The starting design was an 87-residue minibinder that laid its second and fourth helices against the target, a bacterial toxin of the BrnT family. All complexes described here were modeled, and every binding outcome was predicted from them rather than measured.

Target sequence: MNYHHITAFEWDDAKSDACFTERGFDFAYVTHAFLDPKRQVDIDRRWGYGETRFQLHGRIATRVFVVIYALRGTSARIISARKANSREVKAYDNRTH

Starting binder sequence: GVLEFVKELERLLDEGQPELISQEMADKWYEIYYYYLAFGRGEPIPEDVRKALEAFSPSDFKMLKQVLQRVAVVMDKVQYEEARRNQ

Predicted structure:
């Protein structure tokens, strides 16, 4: 479950640039969260999406990130990314112990 | 230097030796990219990194993003195969 055989990453460049402007990091940076061997992947249950989306919690350095992505074949399309809040960090830490 | 490190990673990817890229090298590369982002935000970064980034051409910066994606794919595959082997 934690591993999808991903052969490429893609995203909307305008959304990645907006993330950098608003949050201080871009989607290229958050591909590092996919390398966290303790990353946690769940199906994103928010309604309104035509395709299945996944929510990844993965650590980059000292911080947990939340990445929303879809699979298109073996490509991961990054839709959005943010820093995890304190409740989510606590949940991540509890699951990785 | 920083630019030489980035070019070495690109060379390993292009020459079909991706297995020589360690998790440590990948982590160091993402750290450099983090400093690039911090530099863009006007935040202080180590002087040697700042000098190296100031020497980057626009194509060098484009390469940074492309190399990150390729490294992420390689490391994901290595972790996937290692997880399978430990089953």
């Amino acid at each position: 479950m934690n591993y999808h055989h991903i052969t490429a990453f893609e995203w909307d460049d305008a959304k990645s640039d907006a993330c950098f402007t608003e949050r201080g990091f871009d989607f290229a940076y958050v591909t590092h969260a996919f390398l966290d061997p303790k990353r946690q992947v769940d199906i994103d249950r928010r309604w309104g999406y035509g395709e299945t989306r996944f929510q990844l919690h993965g650590r980059i350095a000292t911080r947990v990130f939340v990445v929303i992505y879809a699979l298109r074949g073996t490509s991961a399309r990054i839709i959005s990314a943010r820093k995890a809040n304190s409740r989510e960090v606590k949940a991540y830490d509890n699951r990785t112990h | 230097g920083v630019l030489e490190f980035v070019k070495e990673l690109e060379r390993l990817l292009d020459e079909g030796q991706p297995e020589l890229i360690s998790q440590e090298m990948a982590d160091k590369w993402y750290e450099i990219y983090y400093y690039y982002l911090a530099f863009g935000r006007g935040e202080p970064i180590p002087e040697d990194v700042r000098k190296a980034l100031e020497a980057f051409s626009p194509s060098d910066f484009k390469m940074l993003k492309q190399v990150l994606q390729r490294v992420a794919v390689v490391m994901d595959k290595v972790q996937y195969e290692e997880a399978r082997r430990n089953q």

On binder helix 2, Tyr30, Tyr33, Tyr34 and Leu37 gathered around the target's Tyr29. Tyr33 also hydrogen-bonded to target Asp26, while Leu37 and Arg41 rested against target Phe20. Along helix 4, Ala72 and Val73 met target Phe9, Met75 and Gln79 met target Leu35, and Asp76 formed a salt bridge with target Arg39. Each variant was compared with its parent sequence, the best design up to that point.

What A72G did to predicted binding was weaken it. Ala72 had placed its methyl group against target Phe9, and with glycine the binder could not be positioned reliably. Glycine both removes that methyl and makes a helix more flexible, so either effect may have contributed. Alanine stayed.

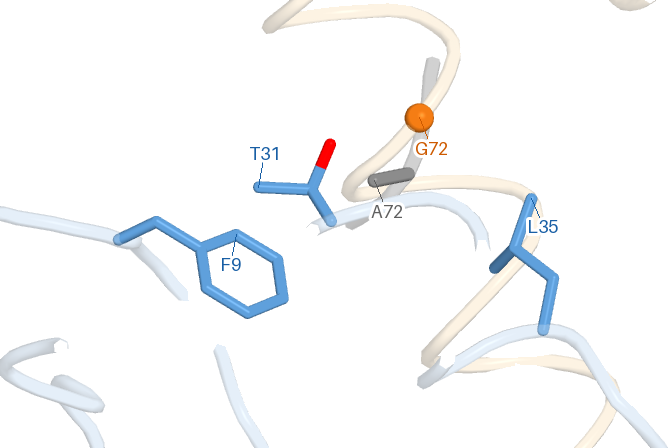
A72G is overlaid on the parent's pose, with the old side chain in gray, the new residue in orange, and target Phe9, Thr31 and Leu35 in blue. Here and below, any dashes link polar atoms that lie close in one sampled model; some don't hold up in repeat predictions, and the text doesn't count them.

Next, Y34E/Y80E was examined, and modeled binding was enhanced by it. Glu34 still lay against target Tyr29, as the tyrosine had, and added a hydrogen bond to it. Tyr80 had only grazed target Tyr3, whereas Glu80 touched and hydrogen-bonded to target His5. Carboxylates are good partners for the polar groups of tyrosine and histidine, which may have outweighed the hydrogen bonds lost from binder Asp76 to the target's Ile6 backbone and from binder Gln79 to target Arg39. Neither substitution could be credited alone, and both entered the parent sequence.

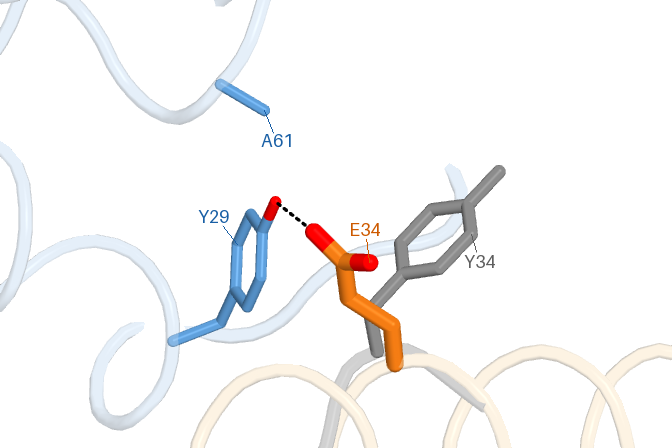
Y34E is shown beside target Tyr29 and Ala61.

L37F left the design a far weaker binder in the prediction. Leu37, on helix 2, had nestled among the target's Phe20, Phe25 and Tyr29, and the variant gave no trustworthy pose. Another ring might seem natural among aromatics, but a flat, rigid side chain probably fitted this space less well than leucine, which was retained.

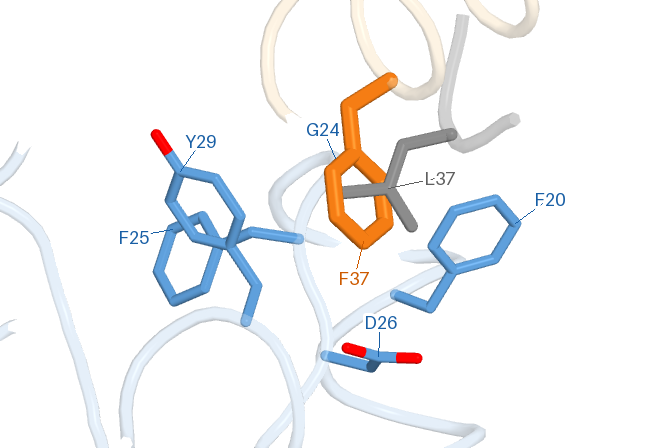
L37F is shown among target Phe20, Phe25 and Tyr29.

E34F seemed to hurt computed binding badly. Glu34 had both touched and hydrogen-bonded to target Tyr29, and with phenylalanine no dependable arrangement of the complex emerged. That side chain has no polar group to make the bond, suggesting that this helix 2 position needed more than nonpolar contact. The parent sequence was unchanged.

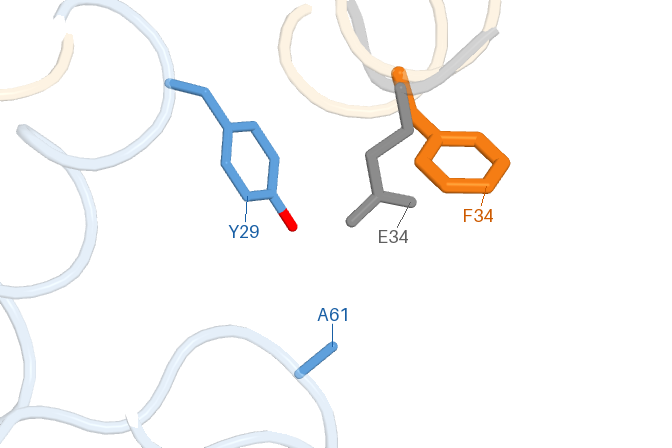
E34F is overlaid on the parent's pose near target Tyr29 and Ala61.

What Y33W/E34Q did to expected binding was weaken it greatly. In the parent sequence these helix 2 neighbors both touched target Tyr29, with Tyr33 hydrogen-bonding to target Asp26 and Glu34 to Tyr29 itself. The variant's placement was too uncertain to reveal new contacts. The larger ring, the lost charge or both could have been responsible, and neither substitution was kept.

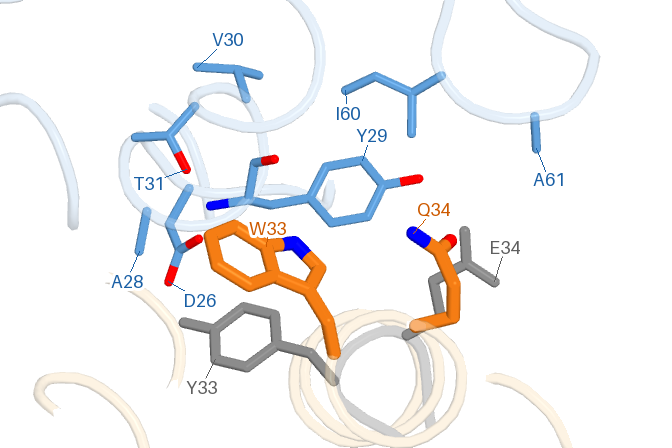
Y33W/E34Q is overlaid on the parent's pose, with target residues including Asp26, Ala28, Tyr29 and Ile60.

When L37T was examined, predicted binding was sharply diminished. Leucine's contacts with target Phe20, Phe25 and Tyr29 gave way to a complex that could not be modeled with confidence. Threonine is shorter, more polar and less comfortable in a helix. Taken with the phenylalanine result, this suggested a site that preferred leucine's particular size and shape, and Leu37 remained.

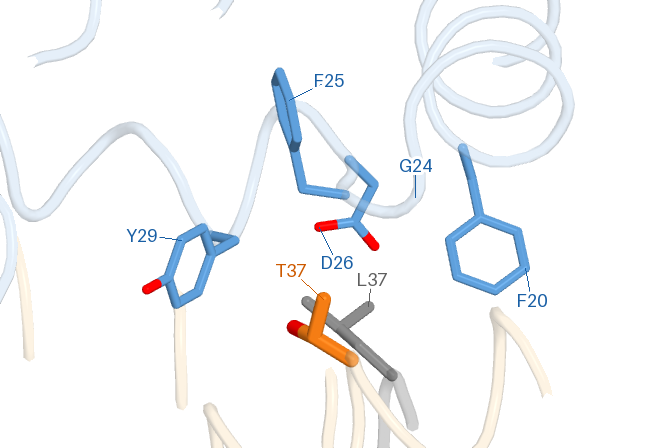
L37T is overlaid on the parent's pose beside target Phe20, Phe25 and Tyr29.

D76I left the design a stronger predicted binder. In this parent sequence, Asp76 on helix 4 made a hydrogen bond to target Tyr3 and no longer showed its initial salt bridge. Isoleucine instead lay against target Phe9, Phe34 and Leu35, a hydrophobic patch that presumably suited it better than a charged group, which is costly to remove from water. Farther along the helix, binder Leu68 gained contact and a backbone hydrogen bond with target His32, and binder Gln69 reached target Thr31. The substitution was carried forward.

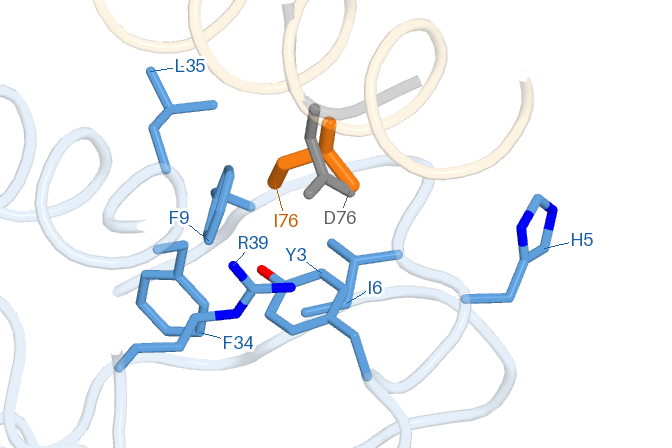
D76I is shown with target residues including Tyr3, Phe9, Phe34, Leu35 and Arg39.

Y30N/V73N appeared to harm modeled binding. Tyr30 on helix 2 had leaned on target His32 and hydrogen-bonded to it, while the smaller Asn30 scarcely reached target Tyr29, His32 and Ile60. On helix 4, Asn73 kept valine's contacts with target Thr7, Ala8 and Phe9 and added a hydrogen bond to the Thr7 backbone. Lost packing at position 30 was a plausible cause, but so was a polar amide beside Phe9. The pair was set aside.

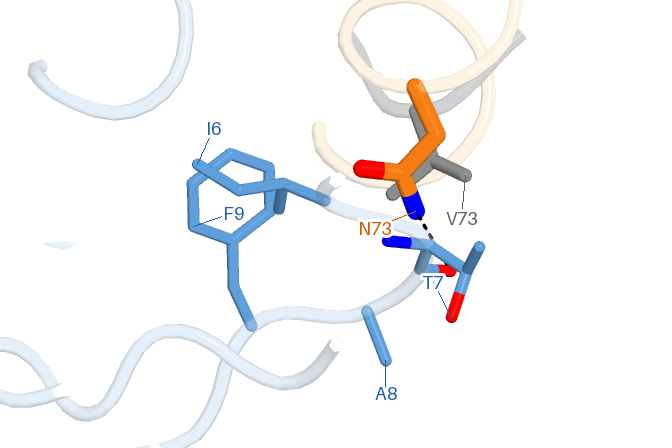
V73N is shown against target Ile6, Thr7, Ala8 and Phe9.

The effect of Q69D/Q79R, both on helix 4, was to weaken computed binding. Asp69 stayed against target Trp11 but exchanged glutamine's contact with target Thr31 for one with Phe9. Arg79 preserved the contact with target Leu35 and the hydrogen bond to its backbone, yet brought a positive charge close to target Arg39. Binder Leu68 and Ala72 also lost their hold on target His32. Repulsion and looser packing may both have mattered, and the parent sequence stood.

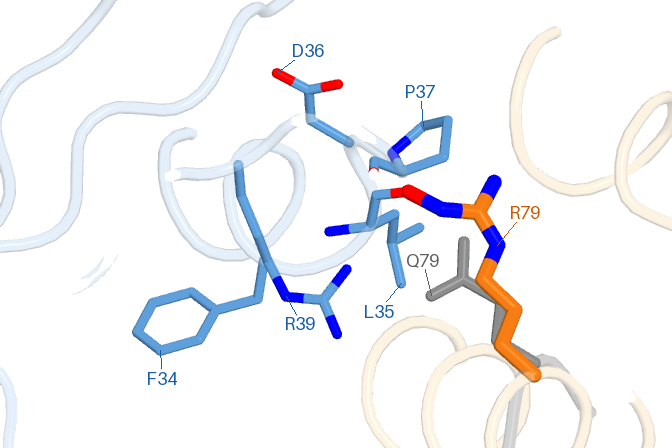
Q79R is shown near target Phe34, Leu35 and Arg39.

S22T/I76M was examined next, and expected binding was enhanced. Position 22 lay in a binder loop, where neither serine nor threonine made lasting contact with the target. Met76 kept isoleucine's contacts with target Phe9, Phe34 and Leu35 and extended to Ile6. Binder Gln69 gained contact with target Phe9 and a hydrogen bond to its backbone, while the binder's Leu68 backbone lost its bond to target His32. Methionine's longer, flexible chain offered the readier explanation, although a contribution from Thr22 could not be excluded. Both joined the parent sequence.

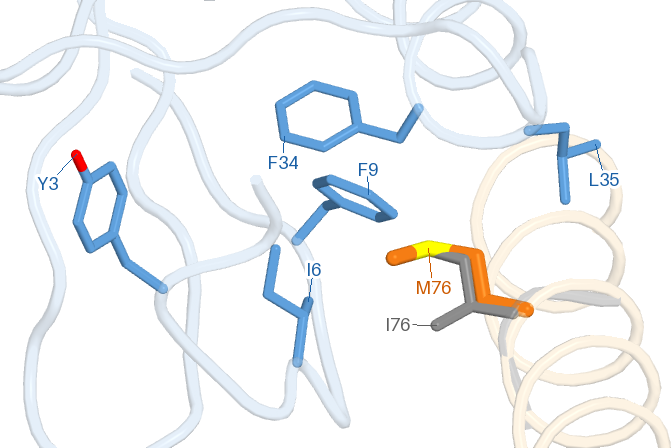
I76M is shown with target Ile6, Phe9, Phe34 and Leu35.

R41K/Q79M made the design a weaker binder in the model. Lys41 on helix 2 still touched target Phe20 and Gly24, and Met79 on helix 4 still touched target Leu35, but the hydrogen bonds to the backbones of Gly24 and Leu35 were gone. Lysine lacks arginine's reach and broad array of donors, and methionine lacks glutamine's amide. Either missing bond might have explained the decline, and both original residues stayed.

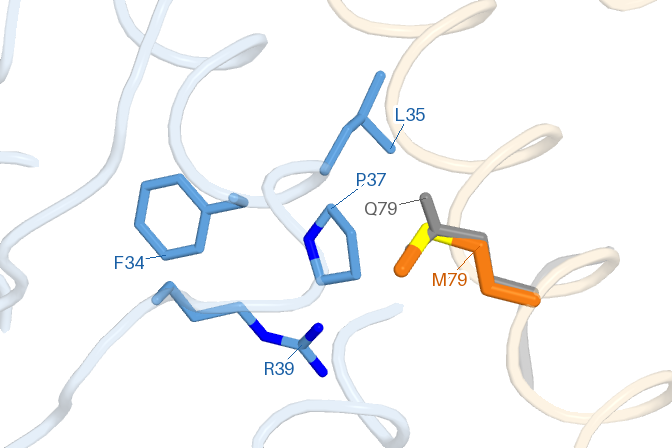
Q79M is shown beside target Phe34, Leu35, Pro37 and Arg39.

L37F, now made in the updated parent sequence, seemed to hurt predicted binding severely. This time the contacts could be read: Phe37 touched target Phe20, Phe25 and Tyr29, as leucine had, and also Asp26. However, binder Arg41, one helical turn away, lost its contact with target Phe20 and its bond to the Gly24 backbone, as though crowded out by the ring. A new salt bridge from binder Lys65 to target Asp26 and a restored bond from the binder's Leu68 backbone to target His32 did not compensate. Leucine was again kept.

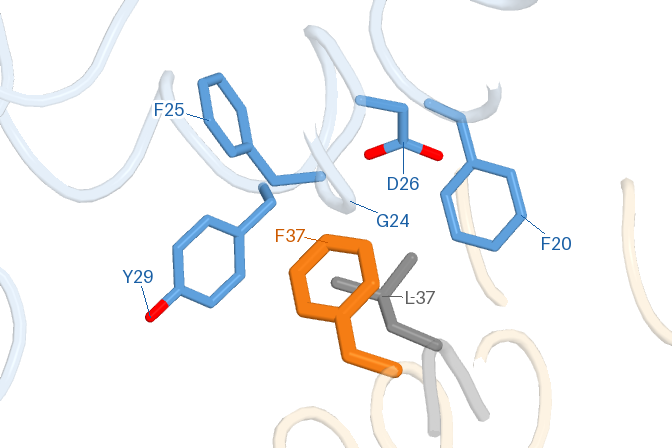
L37F is shown with target Phe20, Gly24, Phe25, Asp26 and Tyr29.

What Y33W alone did to modeled binding was weaken it markedly. Tryptophan retained tyrosine's hydrogen bond to target Asp26 and its contacts with Asp26 and Tyr29, and it added target Ala28. On the other helix, binder Gln69 lost its contact and hydrogen bond with target Phe9. The local contacts did not explain so large a drop, though the bulkier ring may have altered how the binder sat. Tyr33 remained.

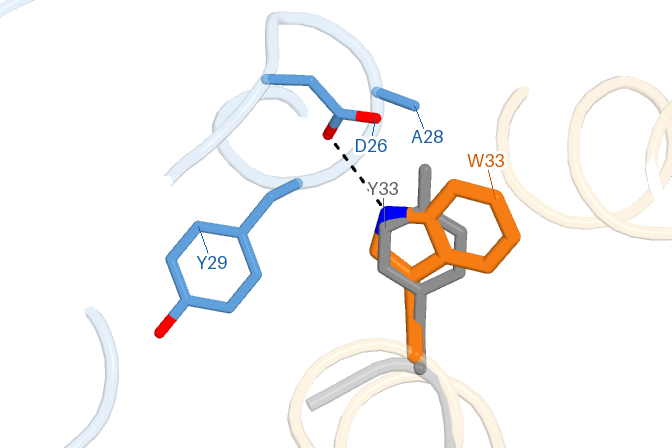
Y33W is shown against target Asp26, Ala28 and Tyr29.

When Y30P was examined, computed binding was greatly diminished. Tyr30 had rested on target His32 and Leu35, whereas proline made no consistent contact and the binder moved to a different pose. Binder Tyr33 let go of target Asp26 and Tyr29, while binder Tyr35, Phe39 and Ile45 met target Asp26, Tyr29 and Phe20, respectively. Proline lacks the backbone amide hydrogen that a helix relies on, so it probably distorted helix 2. The variant was dropped.

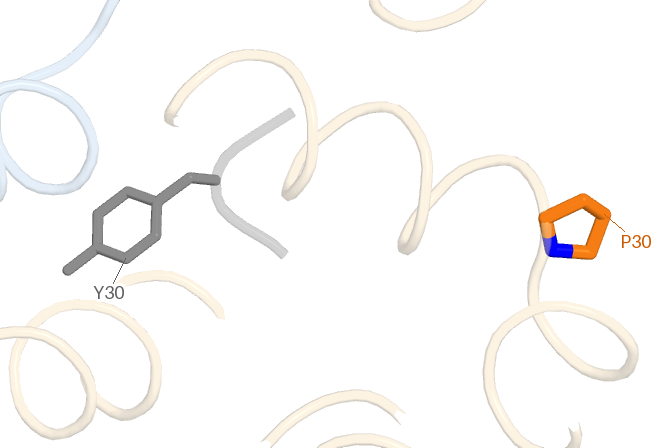
Y30P is shown with the parent binder overlaid on the new pose and no target residue near enough to be drawn.

Y30L left the design a stronger binder by prediction. Where tyrosine had touched target His32 and Leu35, leucine settled against Tyr29, His32 and Ile60. Binder Lys65 gained the salt bridge to target Asp26 and the binder's Leu68 backbone regained its bond to target His32, although binder Gln69 lost its bond to the target's Phe9 backbone and binder Val73 left target Ala8. Leucine favors helices and apparently filled a space that asparagine had only brushed. It became part of the parent sequence.

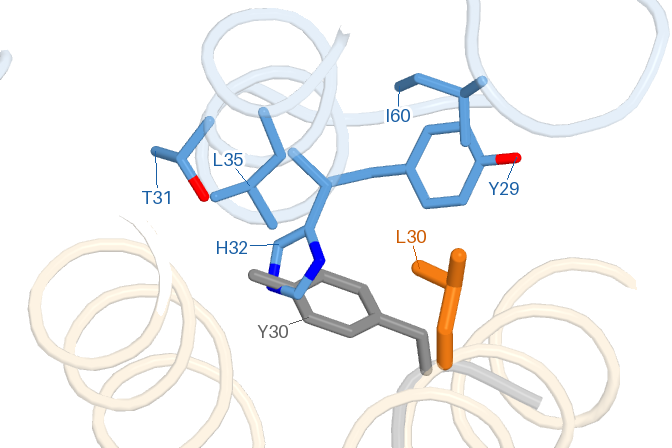
Y30L is shown among target Tyr29, His32, Leu35 and Ile60.

E34M seemed to hurt expected binding. Methionine lay against target Tyr29 as glutamate had, but without the hydrogen bond. This agreed with the earlier phenylalanine variant in suggesting that the carboxylate contributed something packing alone could not replace. Glu34 was retained.

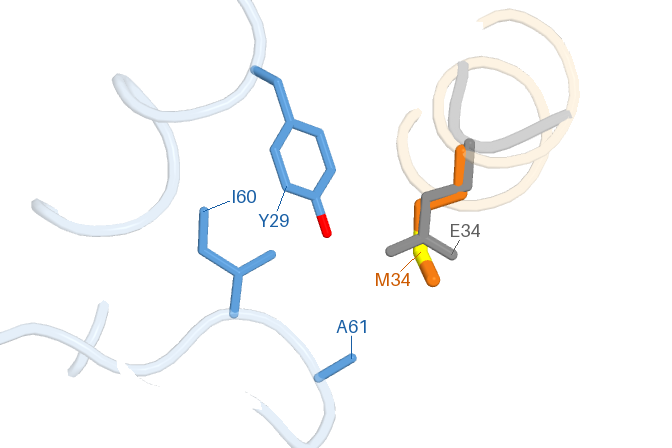
E34M is shown near target Tyr29, Ile60 and Ala61.

What L37Y did to predicted binding was weaken it steeply. Tyrosine hydrogen-bonded to target Asp26 and the Tyr29 backbone and touched Phe20, Asp26 and Tyr29, but it gave up leucine's contact with Phe25. Meanwhile, binder Tyr33 lost its bond and contact with target Asp26, and binder Leu30 came away from target Tyr29. The new hydrogen bonds apparently came at the expense of the neighbors' interactions, and the substitution was not kept.

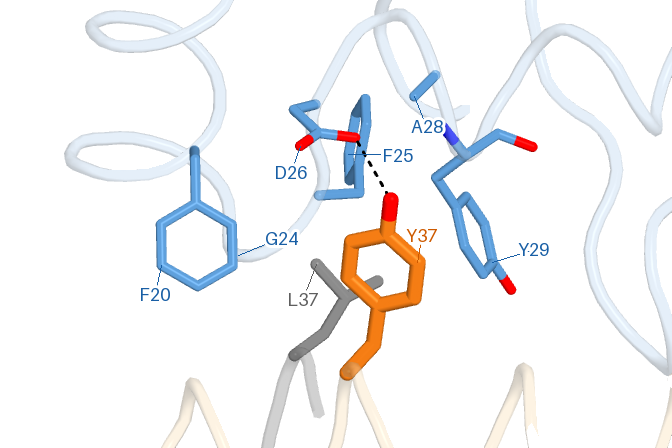
L37Y is shown with target Phe20, Phe25, Asp26 and Tyr29.

The best design overall was therefore the Y30L variant, which differed from the start by S22T/Y30L/Y34E/D76M/Y80E. It was predicted to bind far better than the starting design, and its interface was modeled with confidence.

Final binder sequence: GVLEFVKELERLLDEGQPELITQEMADKWLEIYEYYLAFGRGEPIPEDVRKALEAFSPSDFKMLKQVLQRVAVVMMKVQEEEARRNQ

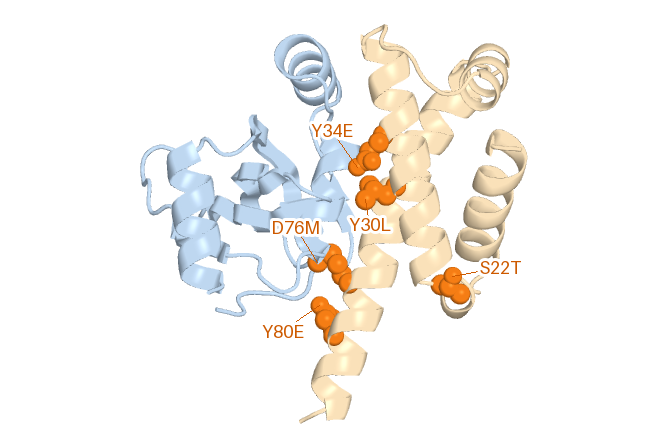
The whole final complex is shown with the target in pale blue, the binder in pale orange, and the side chains that differ from the start as orange spheres.

Taken together, the predictions favored closely fitted nonpolar side chains flanked by specific polar contacts. On binder helix 2, that meant leucine at 37 for the target's Phe20, Phe25 and Tyr29, leucine at 30 between target Tyr29, His32 and Ile60, tyrosine at 33 bonding to target Asp26, and glutamate at 34 bonding to target Tyr29. On helix 4, they favored alanine over glycine at 72 and a hydrophobic residue at 76 for the patch around target Phe9, Phe34 and Leu35, with methionine in the best design. Binder Arg41, Gln69, Val73, Gln79 and Glu80 also belonged to the preferred interface, though the evidence for each came from paired substitutions.

The predictions disfavored aromatic rings or threonine at binder position 37, tryptophan at 33, nonpolar replacements at 34 and helix-breaking residues at 30 and 72, and less certainly a positive charge near target Arg39. An added contact or hydrogen bond was no assurance of better modeled binding, particularly when other binder residues lost their own hold on the target.